The binder covers a mostly helical surface of the ChrB N-terminal domain-containing protein from Gammaproteobacteria, where a methionine and a tryptophan lie among positively charged side chains.

Target sequence: MKLWLALVIGLPTANATARMRAWRTLKASGAAVLRDGVYLLPHSQDCLETFQAVEHDILAINGTAYLLPVHDPDGERFAPLFDRREDYMQLHEDIERCLSQLTSQTAQASIKHARKLRKAMTSLNKIDFFPGEVRSQVSAKLSELEQSCASVMTH

The starting design is an 82-residue minibinder: MTQDELQALFEEADGDPQQQIRLAIEFLRDFKRREAAGEDFPEEIAPDRDFVEFLLQLFEDMAKEDPENEEGYREFKAIARQ

In silico complex, binder last:
Amino acid sequence: MKLWLALVIGLPTANATARMRAWRTLKASGAAVLRDGVYLLPHSQDCLETFQAVEHDILAINGTAYLLPVHDPDGERFAPLFDRREDYMQLHEDIERCLSQLTSQTAQASIKHARKLRKAMTSLNKIDFFPGEVRSQVSAKLSELEQSCASVMTH
Amino acid sequence: MTQDELQALFEEADGDPQQQIRLAIEFLRDFKRREAAGEDFPEEIAPDRDFVEFLLQLFEDMAKEDPENEEGYREFKAIARQ
């Protein structure tokens, strides 16, 4: 059976600073929200360290936190919560739009946009725990955009 | 203003919930002002909906705990729903 990590937290209502920090850390980790205060990640070293850091911060302000290794009861419920297909399809559409707008007149703006798309791709890759073909397709399209931007700048 | 910049300002205003709400209001107004100005390549994503929903819930909880936060919460909520 594959192990997963569940983090169950309760924060004091008045501590907005800690709630913001925890929320942003959990969001950036790609954690699935099972319900309010219950988060899920795959059982990896990086995911464990992320949940441990959140647990530490919550306990330091007298919140409650439990970090629990768990099993998927069916073996099929948890992995779909980390499906990034729609996110990659949106990124693909943004890349195509940038390519379609790329001219020598728009080059500076298009290059700035391409750099943001690369940053977005890098961030999405970090939380794509079960990569598939769509990731490869979008990666190739982003490389095409970057090559086209470089070509416009040399001419 | 980015979400990272707002978090840093929240940390500077730790212990001052009314200031934290005001900072979030400024964050959202800044985005809406730039959007209305019609900036080139509107690739700057609208504030993440999940982030705005998080702030709405956070400020609702703060207003329930301390009535002095209620006016700020209502102002933030009104802007978020525009």
């Amino acid at each position: 059976m594959k192990l997963w990590l569940a983090l169950v937290i309760g924060l004091p209502t008045a501590n907005a600073t800690a709630r913001m920090r925890a929320w942003r850390t959990l969001k950036a980790s790609g954690a699935a929200v099972l319900r309010d205060g219950v988060y899920l990640l795959p059982h990896s070293q990086d995911c464990l360290e992320t949940f441990q850091a959140v647990e530490h911060d919550i306990l330091a302000i007298n919140g409650t936190a439990y970090l629990l290794p768990v099993h998927d009861p069916d073996g099929e419920r948890f992995a779909p919560l980390f499906d990034r297909r729609e996110d990659y399809m949106q990124l693909h559409e943004d890349i195509e739009r940038c390519l379609s707008q790329l001219t020598s007149q728009t080059a500076q703006a298009s290059i700035k946009h391409a750099r943001k798309l690369r940053k977005a791709m890098t961030s999405l890759n970090k939380i794509d725990f079960f990569p598939g073909e769509v990731r490869s397709q979008v990666s190739a399209k982003l490389s095409e955009l970057e090559q086209s931007c470089a070509s416009v700048m040399t001419h | 203003m980015t979400q990272d910049e707002l978090q840093a300002l929240f940390e500077e205003a730790d212990g001052d919930p009314q200031q934290q709400i005001r900072l979030a209001i400024e964050f959202l107004r800044d985005f809406k002002r730039r959007e209305a100005a019609g900036e080139d390549f509107p690739e700057e994503i609208a504030p993440d909906r999940d982030f705005v929903e998080f702030l709405l819930q956070l400020f609702e909880d703060m207003a329930k705990e301390d009535p002095e936060n209620e006016e700020g919460y209502r102002e933030f909520k009104a802007i978020a729903r525009q």

Every structure and binding outcome here comes from computation, not experiment. Each design is made from and compared with the reference, meaning the best design so far. Substituted positions are always the binder's, and the partners they touch are the target's.

Q: Binder loop residue F41 rests on target A109. Before I order F to L at position 41, does it hurt binding?

A: No, it is predicted to be essentially neutral. Leucine leans on target K116 instead, perhaps trading one modest contact for another. The start remains the reference.

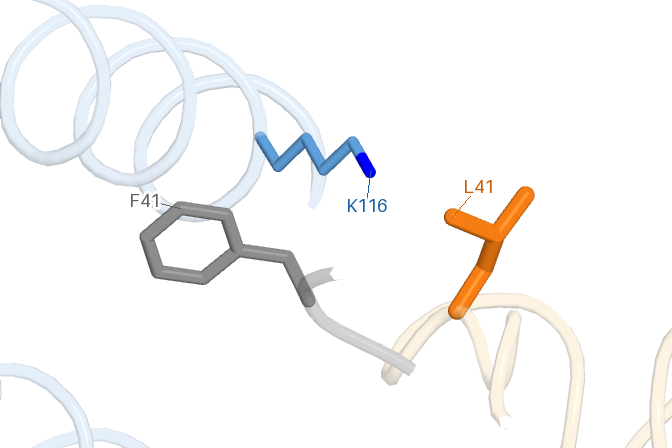
F to L at position 41 near target K116, with the old binder overlaid on the new pose, the old side chain gray, the new orange and target residues blue. Each close-up shows one of several predicted models, with close polar atoms joined by dashes; a bond that most other predictions lack is treated as absent in the text.

Q: In helix 1, F10 sits against target M20. Does W at position 10 weaken or strengthen the grip?

A: It weakens the predicted grip. Tryptophan keeps M20 and hydrogen-bonds to the backbone of target A16, but binder L6 and E11 lose packing, suggesting that the bigger ring displaces its neighbours.

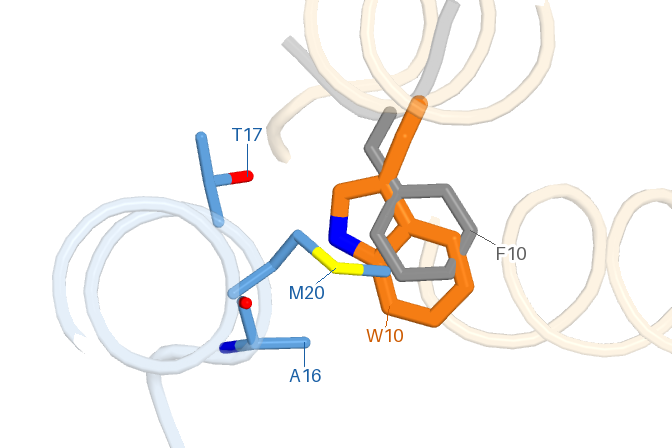
F to W at position 10, with target A16, T17 and M20.

Q: Binder E11 touches T17 and salt-bridges R21, while F51 in helix 3 covers M20, W23 and R24. Are E to N at position 11 and F to Y at position 51 worth it?

A: Probably not; binding is predicted to fall sharply. Asparagine gives up the salt bridge and tyrosine loses R24. Either could be responsible.

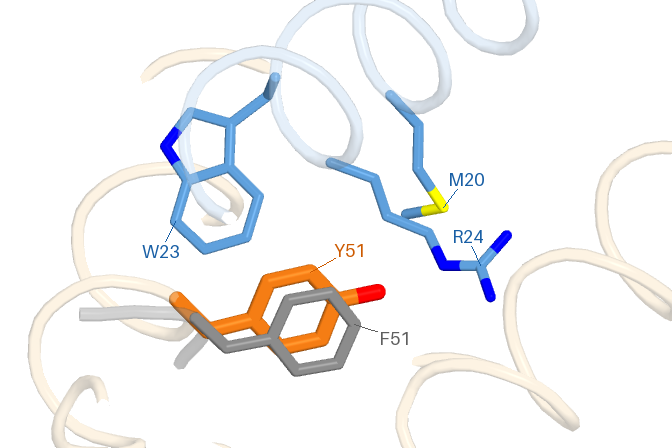
F to Y at position 51, with target M20, W23 and R24.

Q: In helix 3, F54 lies across target R19, M20 and W23. True or false: F to S at position 54 loosens binding.

A: True, predicted binding is far weaker. The pose shifts, leaving serine against W23 and R24. A small polar group probably cannot cover this greasy patch as the ring does.

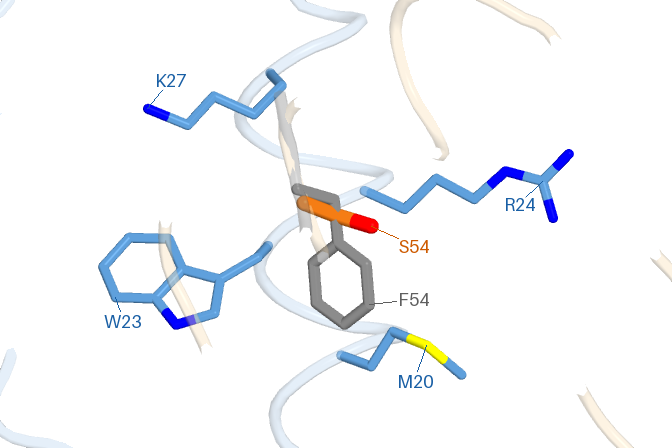
F to S at position 54, overlaid on the new pose, with target M20, W23, R24 and K27.

Q: Binder E11 pairs with R21, and Q20 in helix 2 hydrogen-bonds to T17. Do E to R at position 11 and Q to L at position 20 damage binding?

A: They do; predicted binding suffers badly. The new side chains only graze T17 and A16, respectively. Arginine cannot salt-bridge another arginine and leucine's side chain cannot hydrogen-bond, so both may contribute.

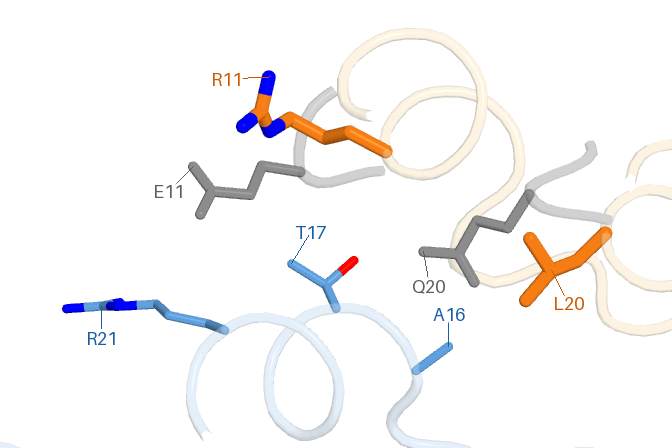
E to R at position 11 and Q to L at position 20, with target A16, T17 and R21.

Q: Binder F10 presses its ring against M20. Before I order F to L at position 10, does it hurt?

A: Yes, predicted binding drops steeply. Leucine still reaches M20, but the binder moves and its D4 loses a salt bridge to R24. Being hydrophobic is apparently not enough here without the ring's size and shape.

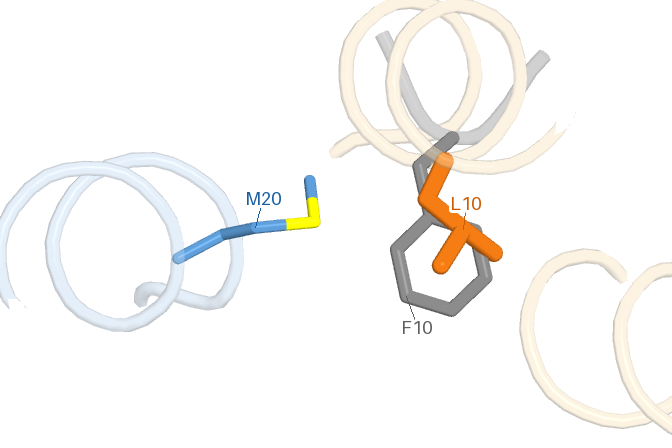
F to L at position 10, overlaid on the new pose, with target M20.

Q: Binder Q20 hydrogen-bonds to T17, and E65 in helix 3 touches and hydrogen-bonds to T13. Do Q to L at position 20 and E to Q at position 65 weaken or strengthen the grip?

A: They greatly weaken the modelled grip. Glutamine keeps the T13 bond, while leucine merely brushes A16. Both designs containing this leucine fare badly, which points to the lost T17 bond, though neither isolates it.

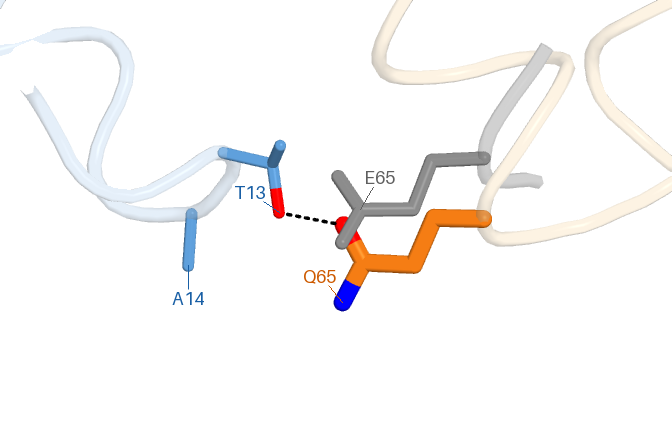
E to Q at position 65, with target T13 and A14.

Q: Binder Q7 and F10 both touch M20, and Q7 also hydrogen-bonds to R24. Are Q to E at position 7 and F to Y at position 10 worth it?

A: Not for binding; little change is expected. Glutamate salt-bridges R24, and tyrosine, close to phenylalanine in shape, stays on M20. Gains and losses elsewhere may cancel.

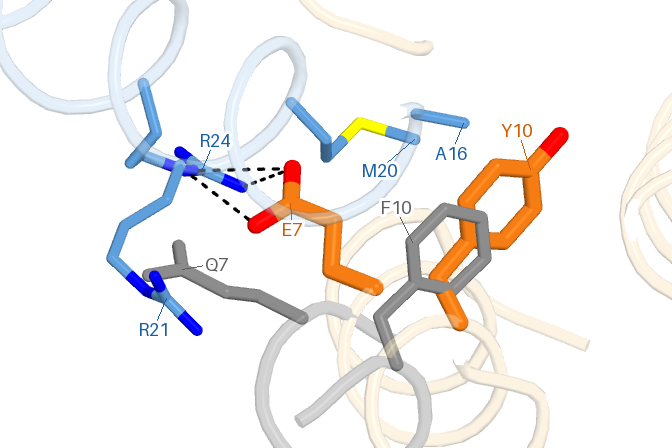
Q to E at position 7 and F to Y at position 10, with target A16, M20, R21 and R24.

Q: In helix 3, A46 has no lasting target contact, while E65 hydrogen-bonds to T13. True or false: A to S at position 46 with E to V at position 65 loosens binding.

A: False; tighter binding is predicted, and this becomes the reference. Valine rests on T13, serine finds no steady partner, and binder Q3 gains packing against R24. Valine may suit threonine's methyl group, but neither substitution is tested alone.

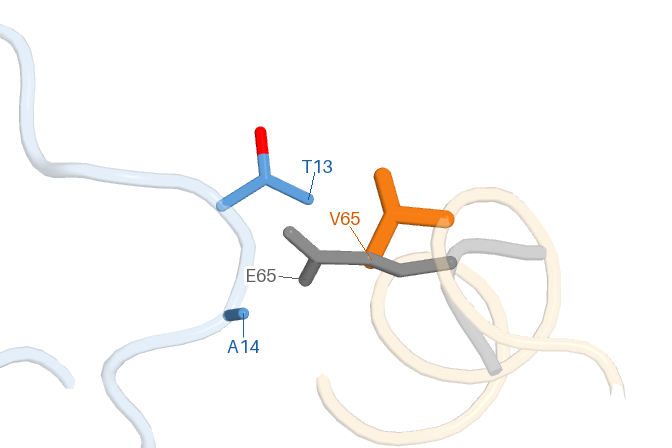
E to V at position 65, with target T13 and A14.

Q: In helix 3, E44 salt-bridges K116, and F54 covers R19, M20 and W23. Do E to W at position 44 and F to Q at position 54 damage binding?

A: They do, and the predicted loss is large. Tryptophan reaches target D87, Q90, L91 and D94, while glutamine holds only W23. As with serine at position 54, uncovering M20 is a plausible cost, and so is the broken salt bridge.

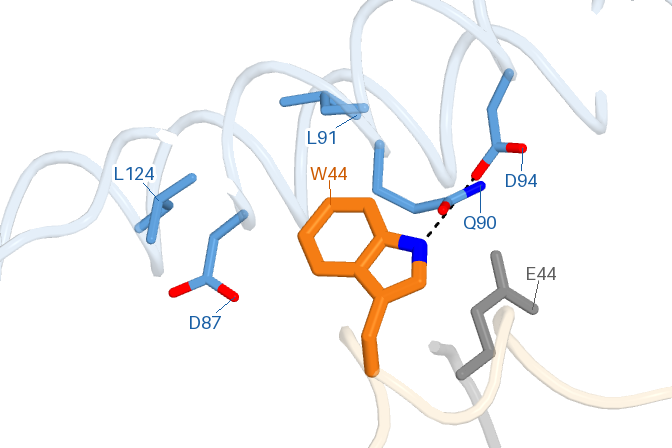
E to W at position 44, overlaid on the new pose, with target D87, Q90, L91, D94 and L124.

Q: In helix 1, L6 tucks against target M20. Before I order L to F at position 6, does it hurt?

A: Yes, computed binding suffers heavily. The ring scarcely meets M20, the pose moves, and binder Q3 and D4 let go of R24. Phenylalanine probably fits poorly in leucine's space.

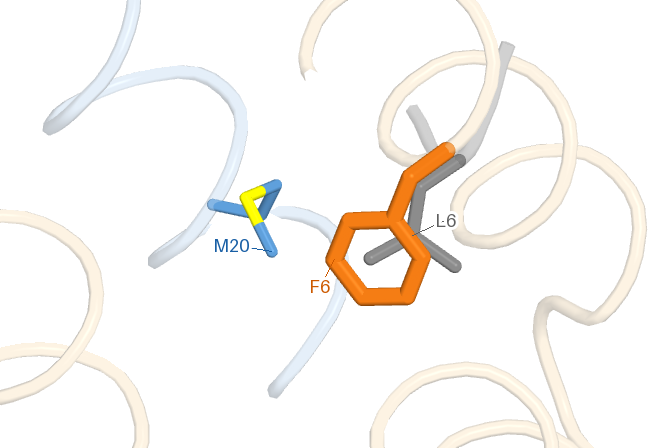
L to F at position 6, overlaid on the new pose, with target M20.

Q: In this reference, binder F10 contacts A16, T17 and M20, and F41 lies against D94, H113 and L117. Do F to W at position 10 and F to L at position 41 weaken or strengthen the grip?

A: They weaken the predicted grip severely. Tryptophan again bonds to the A16 backbone while binder L6 loses M20, and L41 has no stable partner. Tryptophan was already unfavorable alone, and the once neutral leucine may now have more to lose.

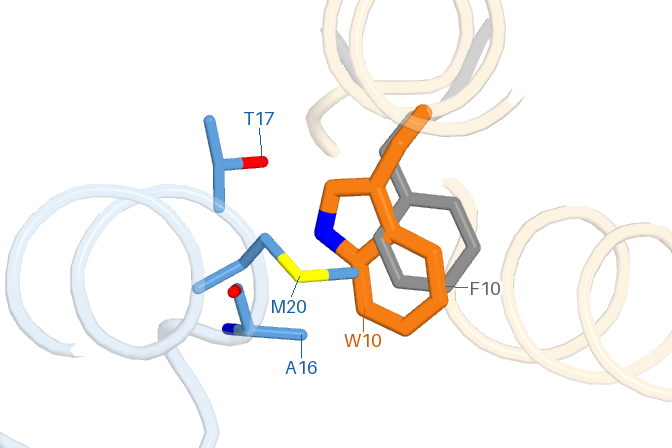
F to W at position 10, overlaid on the new pose, with target A16, T17 and M20.

Q: D4 in helix 1 salt-bridges R24, while D50 in helix 3 touches W23 and salt-bridges K27. Are D to N at position 4 and D to Y at position 50 worth it?

A: Probably not; a steep fall in binding is predicted. Asparagine hydrogen-bonds to R24 and tyrosine meets W23, but both charge pairs vanish, which is likely costly on so positive a surface.

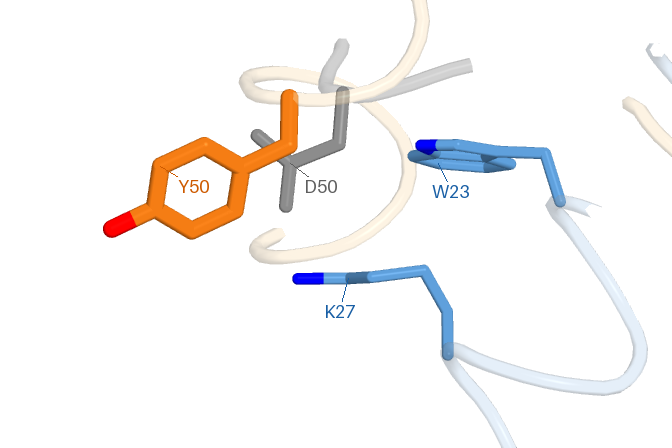
D to Y at position 50, with target W23 and K27.

Q: Early in helix 3, E43 sits near target D94, another negative charge. True or false: E to T at position 43 loosens binding.

A: False; it is predicted to bind more tightly and becomes the reference. Threonine hydrogen-bonds to D94 and nestles against L91 and L117, while binder F41 gains R97 and C98. Relieving the repulsion probably lets this region settle closer.

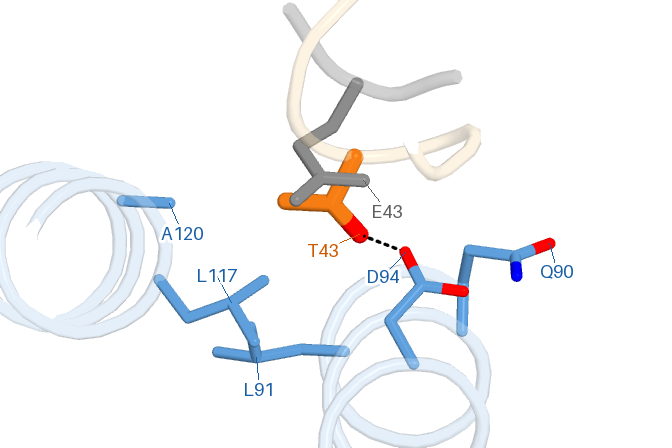
E to T at position 43, with target Q90, L91, D94, L117 and A120.

Q: Binder D50 touches W23 and pairs with K27. Does D to F at position 50 damage binding?

A: It does; predicted binding is much worse. The ring touches both partners but cannot form the salt bridge, suggesting that packing is no substitute for charge here.

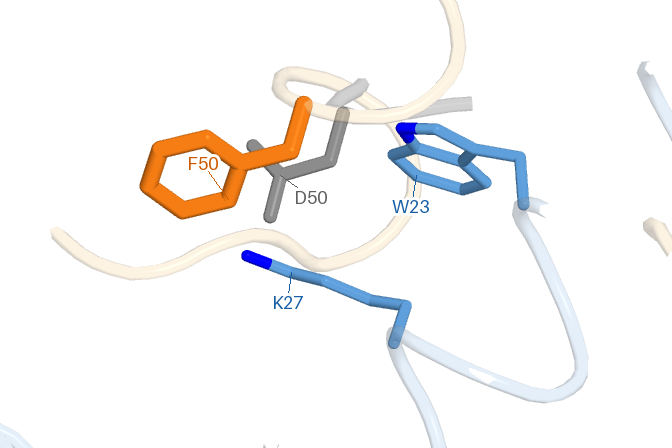
D to F at position 50, with target W23 and K27.

Q: Take the same D50, beside target W23 and K27. Before I order D to E at position 50, does it hurt?

A: No, modelled binding is about level. Glutamate loses the packing yet keeps the K27 salt bridge, further evidence that charge is what counts. The reference keeps aspartate.

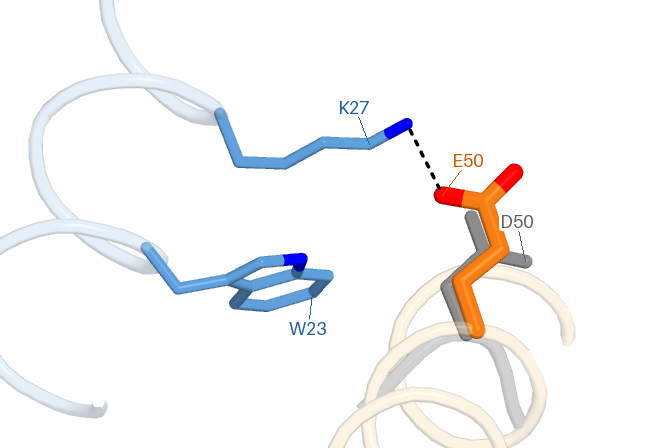
D to E at position 50, with target W23 and K27.

Q: Binder Q7 touches M20 and bonds to R24, while F41 now meets D94, R97, C98 and H113. Do Q to E at position 7 and F to D at position 41 weaken or strengthen the grip?

A: The predicted grip is far weaker. Glutamate pairs with R24, but aspartate holds nothing steadily and the pose shifts. Since E7 was tolerated in an earlier pair, the missing ring is the likelier cause.

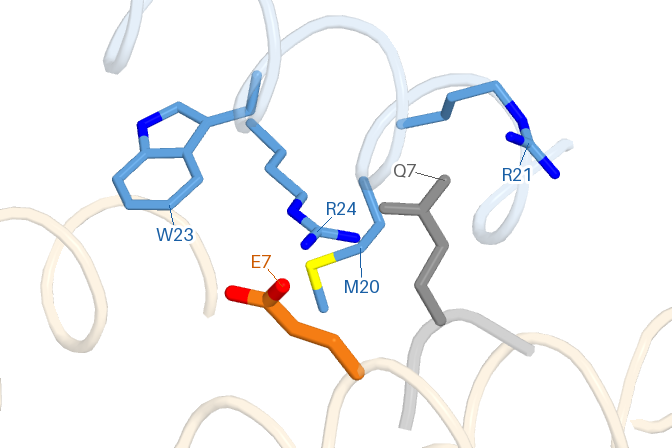
Q to E at position 7, with target M20, R21, W23 and R24.

Q: In helix 3, L55 only skims target M20. Is L to R at position 55 worth it?

A: Probably not; binding is predicted to fall a long way. Arginine salt-bridges target D36, but the binder shifts and its L6 and Q7 leave M20. The new pair seems a poor trade for central packing.

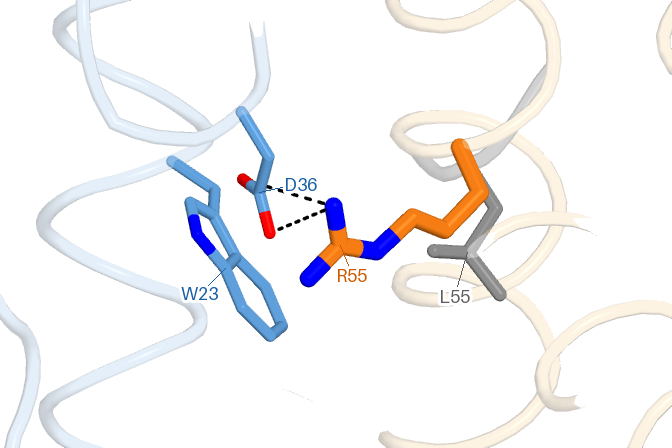
L to R at position 55, overlaid on the new pose, with target W23 and D36.

Q: In helix 3, E44 now bonds to H113 and touches K116, and M62 rests on A16. True or false: E to D at position 44 with M to W at position 62 loosens binding.

A: True, the prediction is far worse. No reliable pose emerges, so contacts cannot explain the result.

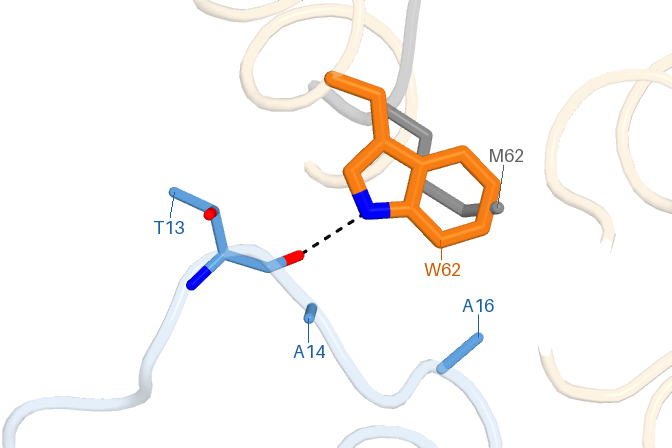
M to W at position 62, with target T13, A14 and A16.

The best design carries E to T at position 43, A to S at position 46 and E to V at position 65. It is predicted to bind far better than the start, with a confidently modelled interface.

Final sequence: MTQDELQALFEEADGDPQQQIRLAIEFLRDFKRREAAGEDFPTEISPDRDFVEFLLQLFEDMAKVDPENEEGYREFKAIARQ

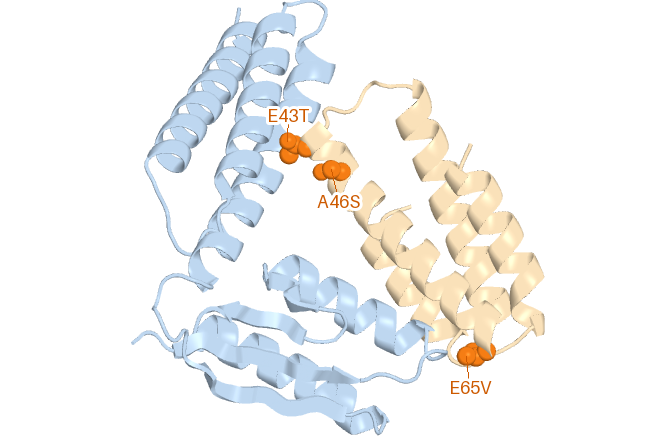
The final complex, with the target pale blue, the binder pale orange and side chains that differ from the start as orange spheres.

The predictions favor a closely fitted hydrophobic cover over target M20 and W23, built from binder L6, F10, F51 and F54. Position 10 does best with a phenylalanine-sized ring, and position 6 prefers leucine to phenylalanine. Around that core, they favor an acid at position 50 for target K27 and, on evidence from paired substitutions only, keeping binder D4, E11 and Q20.

Near target D94, the predictions favor a small, neutral hydrogen-bonding threonine at position 43, probably helped by the ring of binder F41. Binder S46 and V65 are favored as a pair. The things to avoid are polar replacements at position 54, extra bulk at 6 or 10, aromatics at 50, arginine at 55, and a negative charge facing target D94.